Designing an Antibody Fv Against a Treponema DeoR-Type HTH Domain

The target is a DeoR-type helix-turn-helix (HTH) domain-containing protein from Treponema, possibly one domain of a longer chain. Domains of this kind are best known as DNA-binding modules of bacterial transcription regulators.

Target sequence: MKKLNAQERVFEIIELLYAHQVSGLNNKELATLLKTTEANVCRDMAVFERYGYVARNSQYRWRLSPKFGGIAGHIMRAFQQAKLEIAREEAEYASAMQ

The binder is an antibody Fv, a VH and a VL domain, numbered here sequentially along each chain rather than by an antibody scheme.

Starting design: VH: EVQLVESGGNLVQPGGSLRLSCEVSGFTLGQAAMSWVRQAPGQGLEWLSIIRPFGRTYYAESVKDRFTISRPDSKNTLYLQMNSLRAEDTGTYFCARVDLLLRYAMAVWGQGTTVTVSS VL: DIQMTQSPSSLSASVGDRVTITCQASQDIDDDLNWYQQKPGKAPKLLIYGATNLHTGVSSKFSGSGSGTHFTLTISSLQPEDIATYYCQQNDDYPWSFGGGTKVEIK

Predicted complex (target, then binder):
């Protein structure tokens, strides 16, 4: 894996944590896999944690936060609500056509 | 124990299509990075494709737009759909598990399935 | 795209010889270089990953070295069971690529 800039590391960290969601990864493992310093990983993970996108497991290793599930759920509910509103609007036009 | 078993290799005519399967056991495929590699008779190894944990895919130029790697969530099987087959696609096709903790090395291999493309 | 050039393409050595196989990348690939062994009629087997790391269960007679563009695989004492074709492979950037292989035989 070629060296990543800080923005690219964000996306690779998400993929690595997804692939190890049960066991998690620590900063040393992440630094090795990302070909960067533990200092960089520490800064990266501090930002992830501050925004609520990662959490530690019971062994104090990083994993993706349940916030990812919440975001997906909200998006799906928003589409369902949009479908219902479109159907309601169509019914209003159909009623006016009588 | 992790095992990979390829199947679906056959004799096909040029321009034909074939789907290879790689059945996995000993792990759940859905988060695994997986790769296909082929070897023409008497020739070296040629990397063909990878599917990454989030489902991003990459291909060798020689097969891009003709081959599709996939792993449907409902199955524990990796596929390689091969379209517009050519004589140069003849060879043994291996699936391999890519191990992220081994720096993305291809750590576990199947024994291969043979594809012959001839008129 | 990254081309991998292996040398020699074949070699013949005596039992007990130290064998060195080289691999050169067309651009800097850091240490993103793996070595595989393939015996006739068999699937490839991972030997070395990340240029220097011996994979679990692989004999310590194998060692890897190098970084950047020049890499070597060394077999410290060649034995009949080491008759195989050896491949380097870069996984620094897509598409991944193998070297042409080095066929090792015993005199």
């Amino acid at each position: 894996m070629k060296k990543l800039n800080a923005q690219e590391r964000v996306f690779e960290i998400i993929e690595l944590l997804y692939a190890h969601q049960v066991s998690g990864l620590n900063n040393k493992e992440l630094a090795t896999l990302l070909k960067t310093t533990e200092a960089n990983v520490c800064r990266d993970m501090a930002v992830f944690e501050r925004y609520g996108y990662v959490a530690r497991n019971s062994q104090y290793r990083w994993r993706l936060s349940p916030k990812f599930g919440g975001i997906a759920g909200h998006i799906m509910r928003a589409f369902q609500q949009a479908k219902l509103e479109i159907a309601r609007e169509e019914a209003e036009y159909a009623s006016a056509m009588q | 124990e992790v095992q990979l078993v390829e199947s679906g290799g056959n004799l096909v005519q040029p321009g034909g299509s074939l789907r290879l399967s790689c059945e996995v056991s000993g792990f759940t495929l859905g988060q695994a990075a997986m790769s296909w590699v082929r070897q023409a008779p008497g020739q070296g190894l040629e990397w063909l494709s990878i599917i990454r944990p989030f489902g991003r895919t990459y291909y060798a130029e020689s097969v891009k737009d003709r081959f599709t790697i996939s792993r449907p969530d409902s199955k524990n099987t990796l596929y390689l759909q091969m379209n517009s087959l050519r004589a140069e696609d003849t060879g043994t096709y291996f699936c391999a598990r890519v191990d992220l903790l081994l720096r993305y090395a291809m750590a576990v291999w199947g024994q291969g399935t043979t594809v012959t493309v001839s008129s | 795209d990254i081309q991998m050039t292996q040398s020699p393409s074949s070699l013949s050595a005596s039992v007990g010889d130290r064998v060195t196989i080289t691999c050169q990348a067309s651009q800097d690939i850091d240490d993103d270089l793996n070595w595989y062994q393939q015996k006739p009629g068999k699937a490839p087997k991972l030997l070395i990953y990340g240029a220097t790391n011996l994979h679990t269960g692989v004999s310590s007679k194998f060692s890897g070295s190098g970084s950047g563009t020049h890499f070597t695989l060394t077999i410290s004492s060649l034995q009949p069971e080491d008759i195989a074709t050896y491949y380097c492979q870069q996984n620094d950037d897509y598409p991944w690529s193998f070297g042409g292989g080095t066929k090792v035989e015993i005199k």

The structures and the binding outcomes in these notes are all computed; none has been measured.

The site combines helical residues, among them Glu12, Ile14, Glu15, Leu16, Tyr18 and Ala19, with the N-terminal Met1 and Lys2 and the loop residues His20 and Lys35. It therefore offers an acidic patch, a greasy strip and a basic edge. In the starting model, VH covers the first two: Arg52 and Arg56 form salt bridges with Glu15, and Phe54 lies against Ile14, Glu15 and Tyr18. VL brings a row of aspartates to the lysines. Each design below is compared with the working design, meaning the best one so far.

Design 1. The changes are R52S and F54H, both in VH. In the starting model Arg52 forms salt bridges with the target's Glu12 and Glu15, and Phe54 rests against Ile14, Glu15 and Tyr18. Where R52S/F54H is made, this binder's affinity is predicted to drop sharply, so the working design stays as it is. The model does not place either new side chain reliably, so the contacts cannot explain the loss or divide it between the two changes.

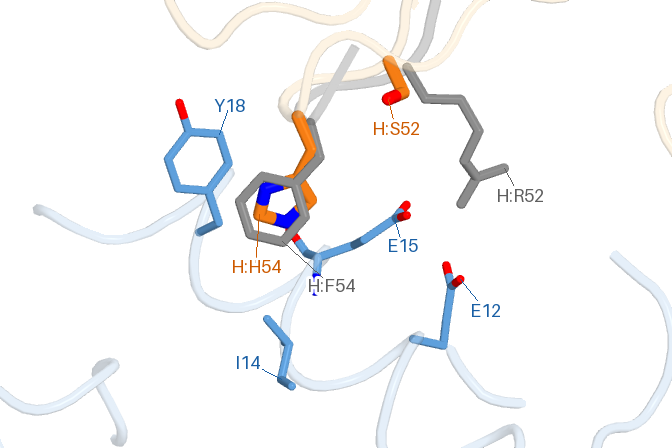
R52S/F54H in VH, with the old side chains in gray, the new ones in orange and the target's Glu12, Ile14, Glu15 and Tyr18 in blue. These views use one predicted model apiece and draw its polar contacts as dashes; the text counts only contacts that most of the models share.

Design 2. The changes are Q31F and L101I in VH. Gln31 hydrogen-bonds to the backbone of the target's Tyr18 and also rests on that residue, while Leu101 sits against His20 and Leu33. Outcome of Q31F/L101I: the complex with the target is predicted to be about as stable as before, and the working design is kept. Phe31 still covers Tyr18 but has lost the hydrogen bond, and Ile101 makes only grazing contact with His20, Leu25 and Leu33. Perhaps little changes because both positions still present a hydrophobic side chain to the target.

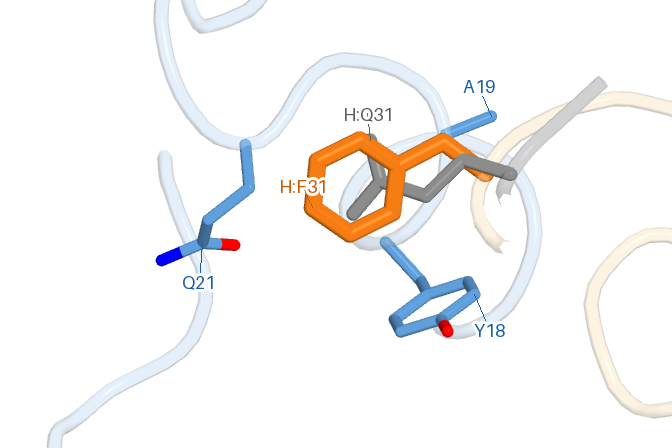
Q31F in VH, beside the target's Tyr18, Ala19 and Gln21.

Design 3. The changes are F54L and L100Y in VH. Phe54 lies against the target's Ile14, Glu15 and Tyr18, and Leu100 against Leu16 and His20. Binding is evaluated for F54L/L100Y, which is predicted to help, and the pair enters the working design. Leu54 keeps all three neighbors and adds a backbone hydrogen bond to Glu15. Tyr100 keeps its two and hydrogen-bonds to Glu15, while Gly30 gains a backbone hydrogen bond to Tyr18. A plausible contribution is the tyrosine hydroxyl, a polar group that leucine lacks, but the two changes are not separated.

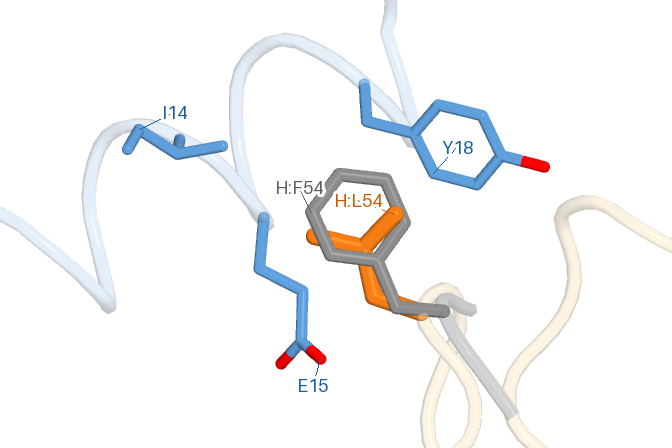
F54L in VH, beside the target's Ile14, Glu15 and Tyr18.

Design 4. The changes are Q31L in VH and D92W in VL. In the working design Gln31 rests on the target's Tyr18, and Asp92 sits against Lys2, to which it is also joined backbone to backbone. Mutant Q31L/D92W; target binding is predicted to be enhanced, and both changes are carried forward. Leu31 now reaches Gln21 as well as Tyr18. Trp92 keeps the backbone pairing and spreads over Met1, Lys2 and Lys35. The likely gain is extra nonpolar surface, though the share owed to each change is unknown.

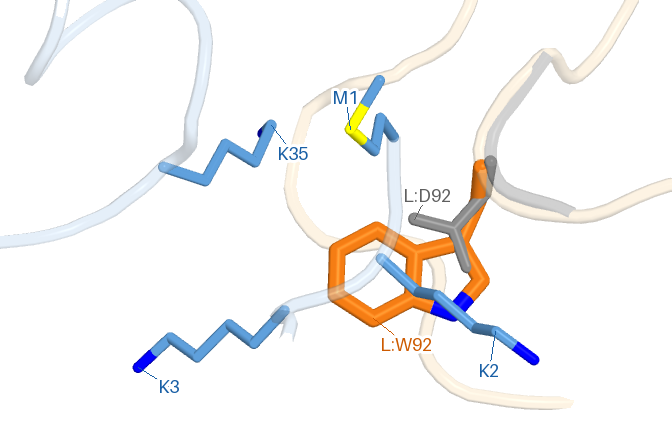
D92W in VL, beside the target's Met1, Lys2, Lys3 and Lys35.

Design 5. The changes are L54G in VH and D30E in VL. Leu54 touches the target's Ile14, Glu15 and Tyr18 and has its backbone hydrogen bond to Glu15; Asp30 forms a salt bridge with Lys35. Where L54G/D30E is made, this binder's affinity is predicted to slip, and the working design is retained. Gly54 only grazes Tyr18, whereas Glu30 preserves the salt bridge. Since glycine has no side chain to cover the greasy strip, position 54 is the likelier source of the loss, even though Arg56 gains a salt bridge with Glu15.

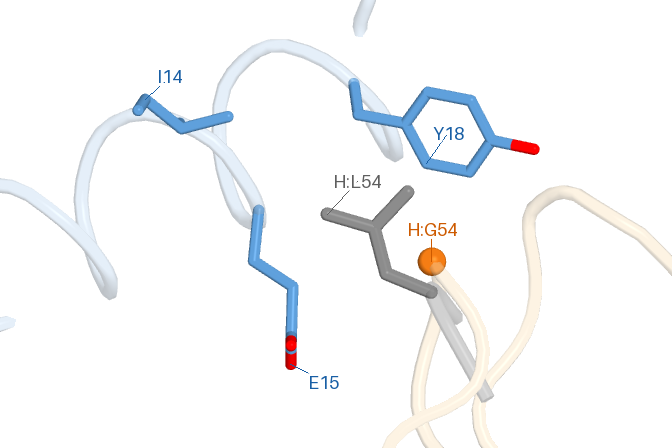
L54G in VH, beside the target's Ile14, Glu15 and Tyr18.

Design 6. The changes are L31Q and Y104K in VH. Leu31 rests on the target's Tyr18 and Gln21. Tyr104 sits against Met1 and Leu33 and hydrogen-bonds to the backbone of Leu33. Outcome of L31Q/Y104K: the complex with the target is predicted to be destabilized, so neither change is kept. Gln31 regains a hydrogen bond to the backbone of Tyr18 but loses Gln21, and Lys104 trades its earlier contacts for a salt bridge with Glu12. The new polar contacts apparently do not repay the nonpolar contact given up.

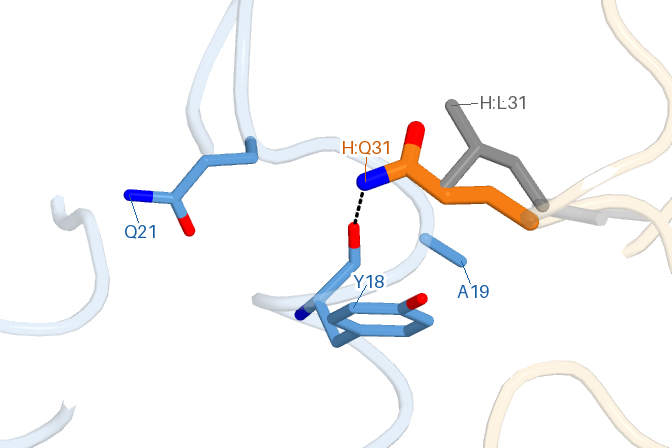
L31Q in VH, beside the target's Tyr18, Ala19 and Gln21.

Design 7. The changes are D32Y and D93Y in VL. Asp32 hydrogen-bonds to the backbone of the target's Met1 and forms a salt bridge with Lys35; Asp93 forms a salt bridge with Lys2 and rests against it. Binding is evaluated for D32Y/D93Y, which is predicted to hurt it badly, and the working design stands. Tyr32 lies on Lys35 and hydrogen-bonds to the backbone of Thr32, while Tyr93 touches Met1 and Lys2. Contact survives, but two negative charges facing lysines are gone, which probably accounts for much of the loss.

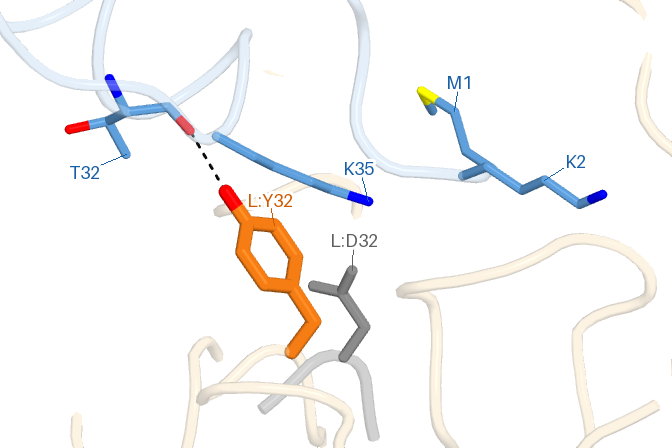
D32Y in VL, beside the target's Met1, Lys2, Thr32 and Lys35.

Design 8. The changes are P53D in VH and W92R in VL. Pro53 sits against the target's Glu15, Tyr18 and Ala19; Trp92 covers Met1, Lys2 and Lys35 and pairs with Lys2 through the backbone. Mutant P53D/W92R; target binding is predicted to be strongly diminished, and neither change is adopted. Asp53 places a negative charge near Glu15, and Arg92 a positive one near Lys35, although Arg92 keeps the backbone pairing and gains a hydrogen bond to the backbone of Met1. Repulsion between like charges is the natural suspect at both ends, in unknown proportions.

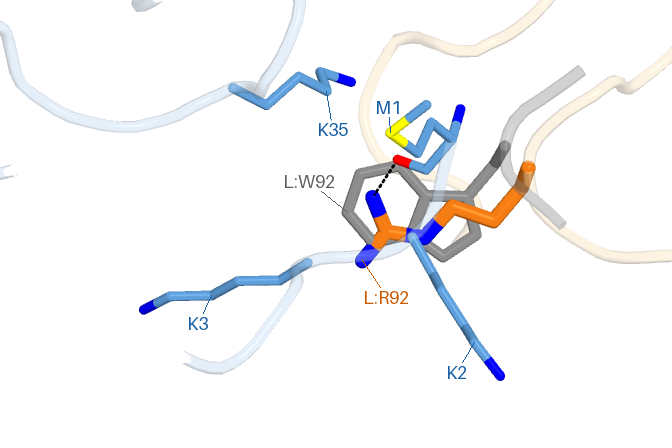
W92R in VL, beside the target's Met1, Lys2, Lys3 and Lys35.

Design 9. The changes are P53A and Y104H in VH. Pro53 rests on the target's Glu15, Tyr18 and Ala19, and Tyr104 on Met1 and Leu33, with a hydrogen bond to the backbone of Leu33. Where P53A/Y104H is made, this binder's affinity is predicted to be roughly preserved, and the working design does not change. Ala53 loses Ala19 but gains a backbone hydrogen bond to Glu15, while His104 keeps only slight contact with Met1 and Glu12. Tyr100 now also touches Glu15 and Ala19, which may offset the weaker contact at 104.

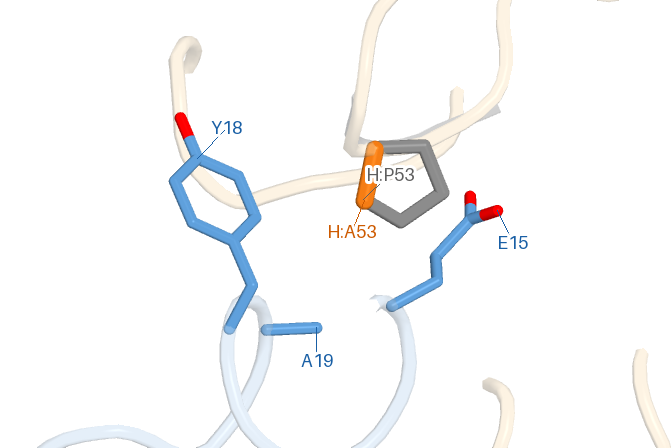
P53A in VH, beside the target's Glu15, Tyr18 and Ala19.

Design 10. The changes are R52Y in VH and D30E in VL. Arg52 forms salt bridges with the target's Glu12 and Glu15, and Asp30 with Lys35. Outcome of R52Y/D30E: the complex with the target is predicted to be left about as stable as it was, and the working design is kept. Tyr52 merely brushes Glu15, while Glu30 holds its salt bridge, as expected of another acidic side chain. Tyr104 gains a hydrogen bond to Glu12, and this may help make up for the lost arginine contacts.

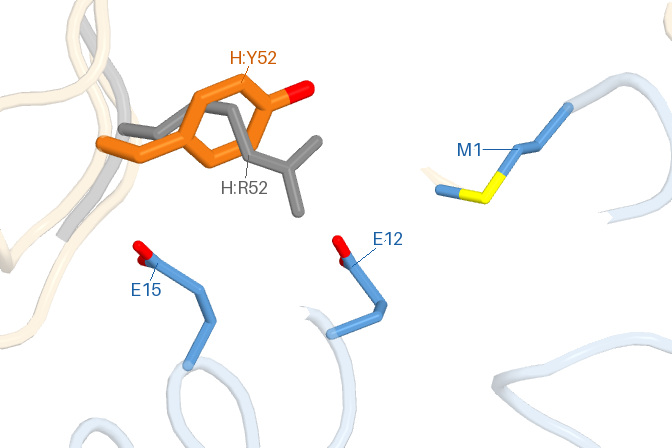
R52Y in VH, beside the target's Met1, Glu12 and Glu15.

Design 11. The changes are L54F and Y104F in VH. Leu54 touches the target's Ile14, Glu15 and Tyr18 and has a backbone hydrogen bond to Glu15; Tyr104 rests on Met1 and Leu33 and hydrogen-bonds to the backbone of Leu33. Binding is evaluated for L54F/Y104F, which is predicted to hurt it, so the working design remains. Both phenylalanines keep the nonpolar contacts, yet both hydrogen bonds disappear. At 104 the reason is simple, since phenylalanine has no hydroxyl, but how much each position costs is unresolved.

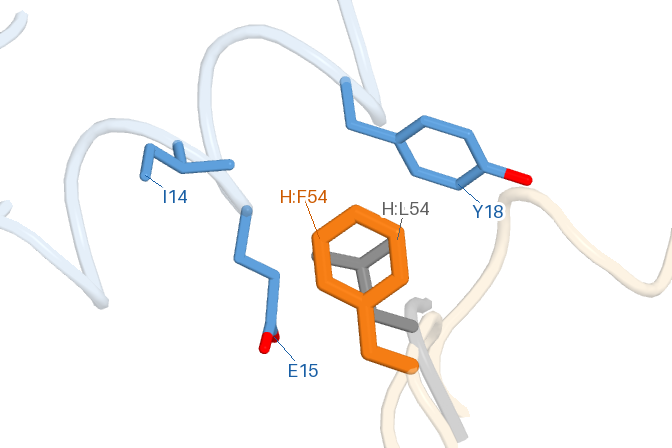
L54F in VH, beside the target's Ile14, Glu15 and Tyr18.

Design 12. The changes are R52F and P53L in VH. Arg52 has its salt bridges with the target's Glu12 and Glu15, and Pro53 its contacts with Glu15, Tyr18 and Ala19. Mutant R52F/P53L; target binding is predicted to be greatly diminished, and the working design holds. Phe52 just skims Glu15. Leu53 still meets Tyr18 and Ala19 and adds a backbone hydrogen bond to Glu15. Tyr52 in Design 10 also lost the salt bridges without a clear penalty, so the contacts do not explain so large a fall.

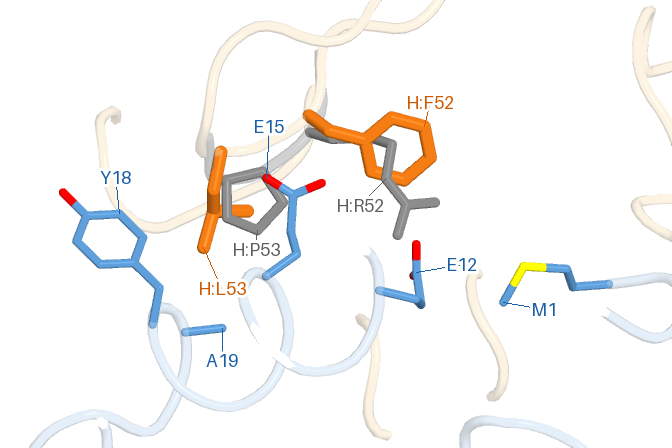
R52F/P53L in VH, beside the target's Met1, Glu12, Glu15, Tyr18 and Ala19.

Design 13. The changes are P53A and A107G in VH. Pro53 rests on the target's Glu15, Tyr18 and Ala19; Ala107 has no lasting contact with the target. Where P53A/A107G is made, this binder's affinity is predicted to climb, and the pair joins the working design. Ala53 has a backbone hydrogen bond to Glu15 and still touches Glu15 and Tyr18, and Tyr100 reaches Glu15 and Ala19. Gly107 makes no lasting contact either. Much the same contacts accompany P53A in Design 9, so they do not show where the gain comes from.

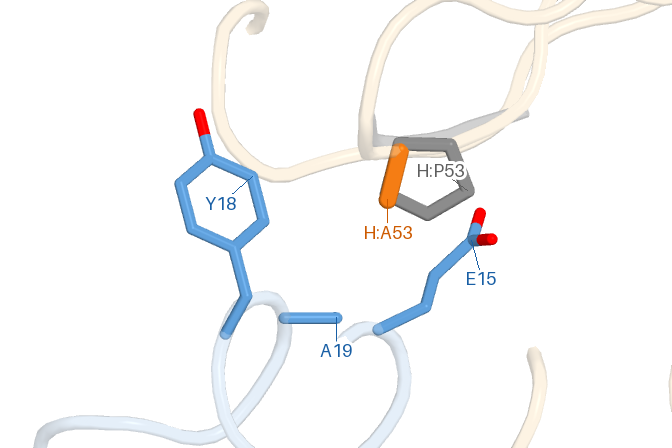
P53A in VH, beside the target's Glu15, Tyr18 and Ala19.

Design 14. The changes are G30L and L54F in VH. Gly30 makes a backbone hydrogen bond to the target's Tyr18, and Leu54 has its contacts with Ile14, Glu15 and Tyr18 plus the backbone bond to Glu15. Outcome of G30L/L54F: the complex with the target is predicted to be destabilized, and the working design is unchanged. Leu30 keeps its backbone bond. Phe54 keeps Ile14 and Tyr18 but loses both contacts with Glu15, which may be part of the cost.

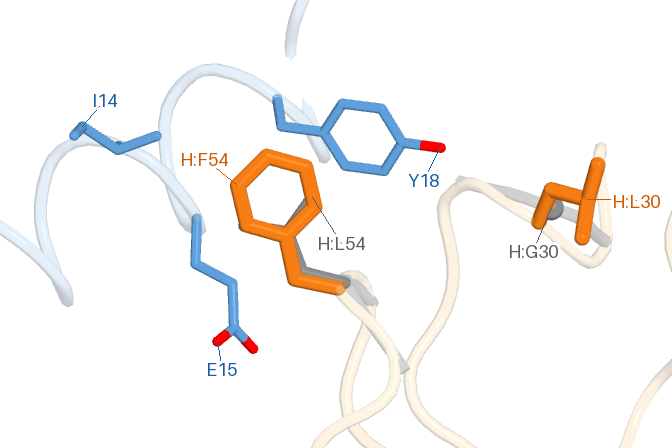
G30L/L54F in VH, beside the target's Ile14, Glu15 and Tyr18.

Design 15. The changes are L31I and L54F in VH. Leu31 rests on the target's Tyr18, and Leu54 on Ile14, Glu15 and Tyr18, with its backbone bond to Glu15. Binding is evaluated for L31I/L54F, which is predicted to hurt it, and neither change is kept. Ile31 touches Tyr18 and Gln21, so contact there is not reduced. Phe54 loses Ile14 and the backbone bond, and Gly30 loses its bond to Tyr18. Position 54 again looks the likelier cause, though the pair does not prove it.

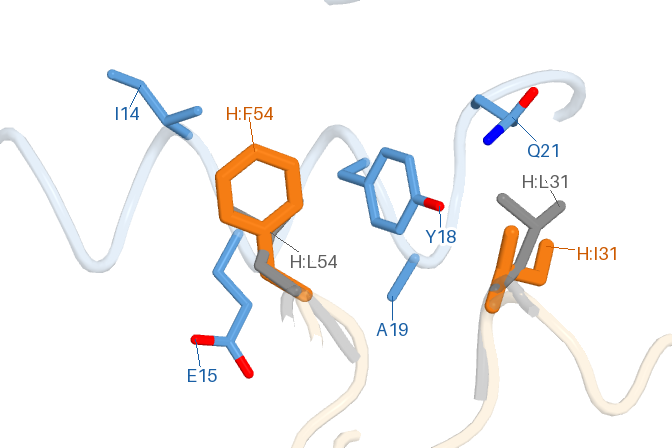
L31I/L54F in VH, beside the target's Ile14, Glu15, Tyr18, Ala19 and Gln21.

Design 16. The changes are L101Y in VH and D32E in VL. Leu101 sits against the target's His20; Asp32 hydrogen-bonds to the backbone of Met1 and forms a salt bridge with Lys35. Mutant L101Y/D32E; target binding is predicted to be diminished, and the working design stays. Tyr101 finds no lasting contact, whereas Glu32 keeps both interactions and also rests on Lys35. The loss therefore seems more likely to arise at 101, but the two changes are not tested apart.

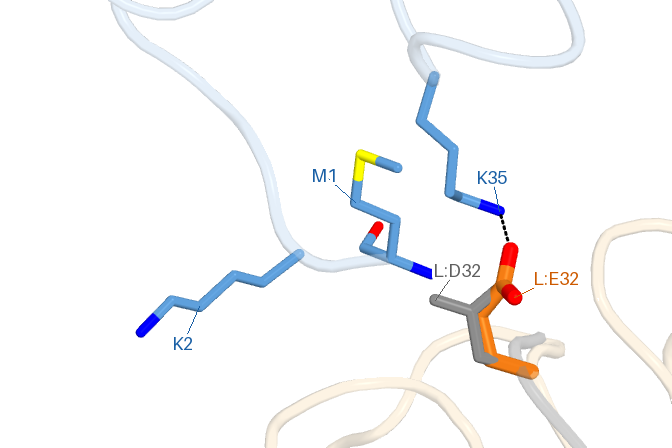
D32E in VL, beside the target's Met1, Lys2 and Lys35.

Design 17. The changes are L54N and L101K in VH. Leu54 covers the target's Ile14, Glu15 and Tyr18 with a backbone bond to Glu15, and Leu101 sits against His20. Where L54N/L101K is made, this binder's affinity is predicted to fall steeply, and the working design is not replaced. Asn54 hydrogen-bonds to Glu15 but leaves Ile14 and Tyr18 uncovered. Lys101 still meets His20, yet brings its positive charge near the target's Arg61. Lost nonpolar cover and added repulsion may both contribute.

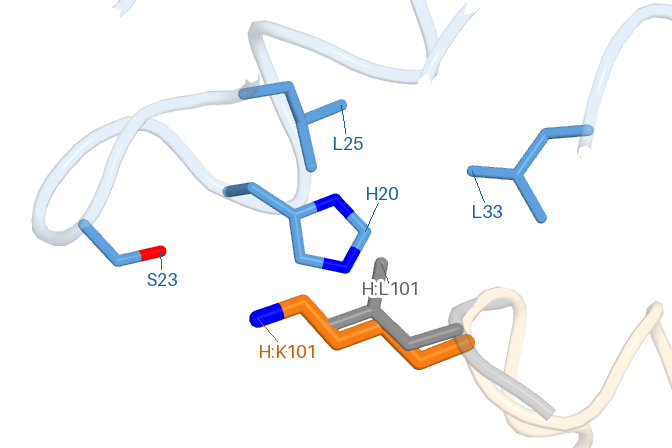
L101K in VH, beside the target's His20, Ser23, Leu25 and Leu33.

The best design overall is therefore the one reached in Design 13. Relative to the start it carries Q31L, P53A, F54L, L100Y and A107G in VH and D92W in VL. It is predicted to bind far better than the starting design, with moderate confidence in the modelled interface.

Final design: VH: EVQLVESGGNLVQPGGSLRLSCEVSGFTLGLAAMSWVRQAPGQGLEWLSIIRALGRTYYAESVKDRFTISRPDSKNTLYLQMNSLRAEDTGTYFCARVDYLLRYAMGVWGQGTTVTVSS VL: DIQMTQSPSSLSASVGDRVTITCQASQDIDDDLNWYQQKPGKAPKLLIYGATNLHTGVSSKFSGSGSGTHFTLTISSLQPEDIATYYCQQNWDYPWSFGGGTKVEIK

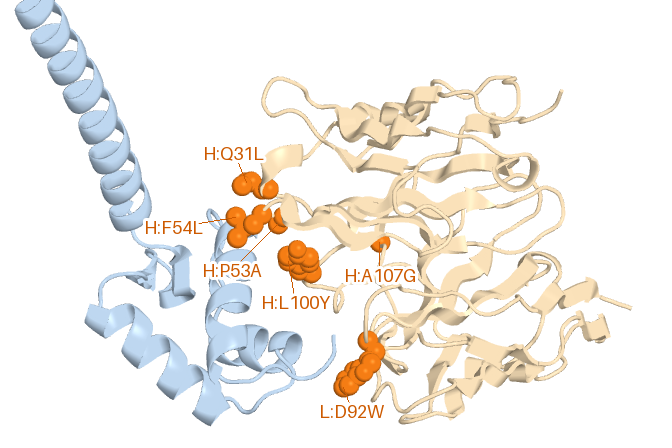
The whole final complex, with the target in pale blue, the binder in pale orange and the side chains that differ from the start as orange spheres.

What this target wants from a binder

The predictions favor a VH that covers the helix around Glu15 and Tyr18 with compact nonpolar side chains. Position 54 is the clearest case: leucine is favored, and every design that replaces it with phenylalanine, glycine or asparagine is predicted to be worse, though always alongside a second change. At 31 a nonpolar residue seems to suit Tyr18, with leucine in the best design. At 53 small alanine is acceptable or better, while aspartate and leucine appear only in pairs with large predicted losses.

Tyrosine at 100 suits a spot between Glu15 and the greasy surface near Leu16 and His20, but it was tested only together with F54L. At 101 leucine is favored and isoleucine looks tolerable; tyrosine and lysine both accompany losses. Tyrosine at 104 is the safest choice, although histidine is tolerated in one pairing. Arg52 bridges Glu12 and Glu15, yet tyrosine can apparently stand in for it, so those salt bridges may not be essential. The benefit of glycine at 107 remains unexplained.

VL should bring negative charge to Lys2 and Lys35. At 30, aspartate and glutamate both keep the salt bridge. Aspartates at 32 and 93 are best left acidic, since replacing both with tyrosine is predicted to be very costly. Between them, tryptophan at 92 offers broad cover for Met1 and the lysines.

What to avoid is positive charge near Lys35 or Arg61, negative charge near Glu15, and polar or missing side chains where Ile14 and Tyr18 need cover. Because the changes were made in pairs, these are leanings of the model, best tested next as single changes.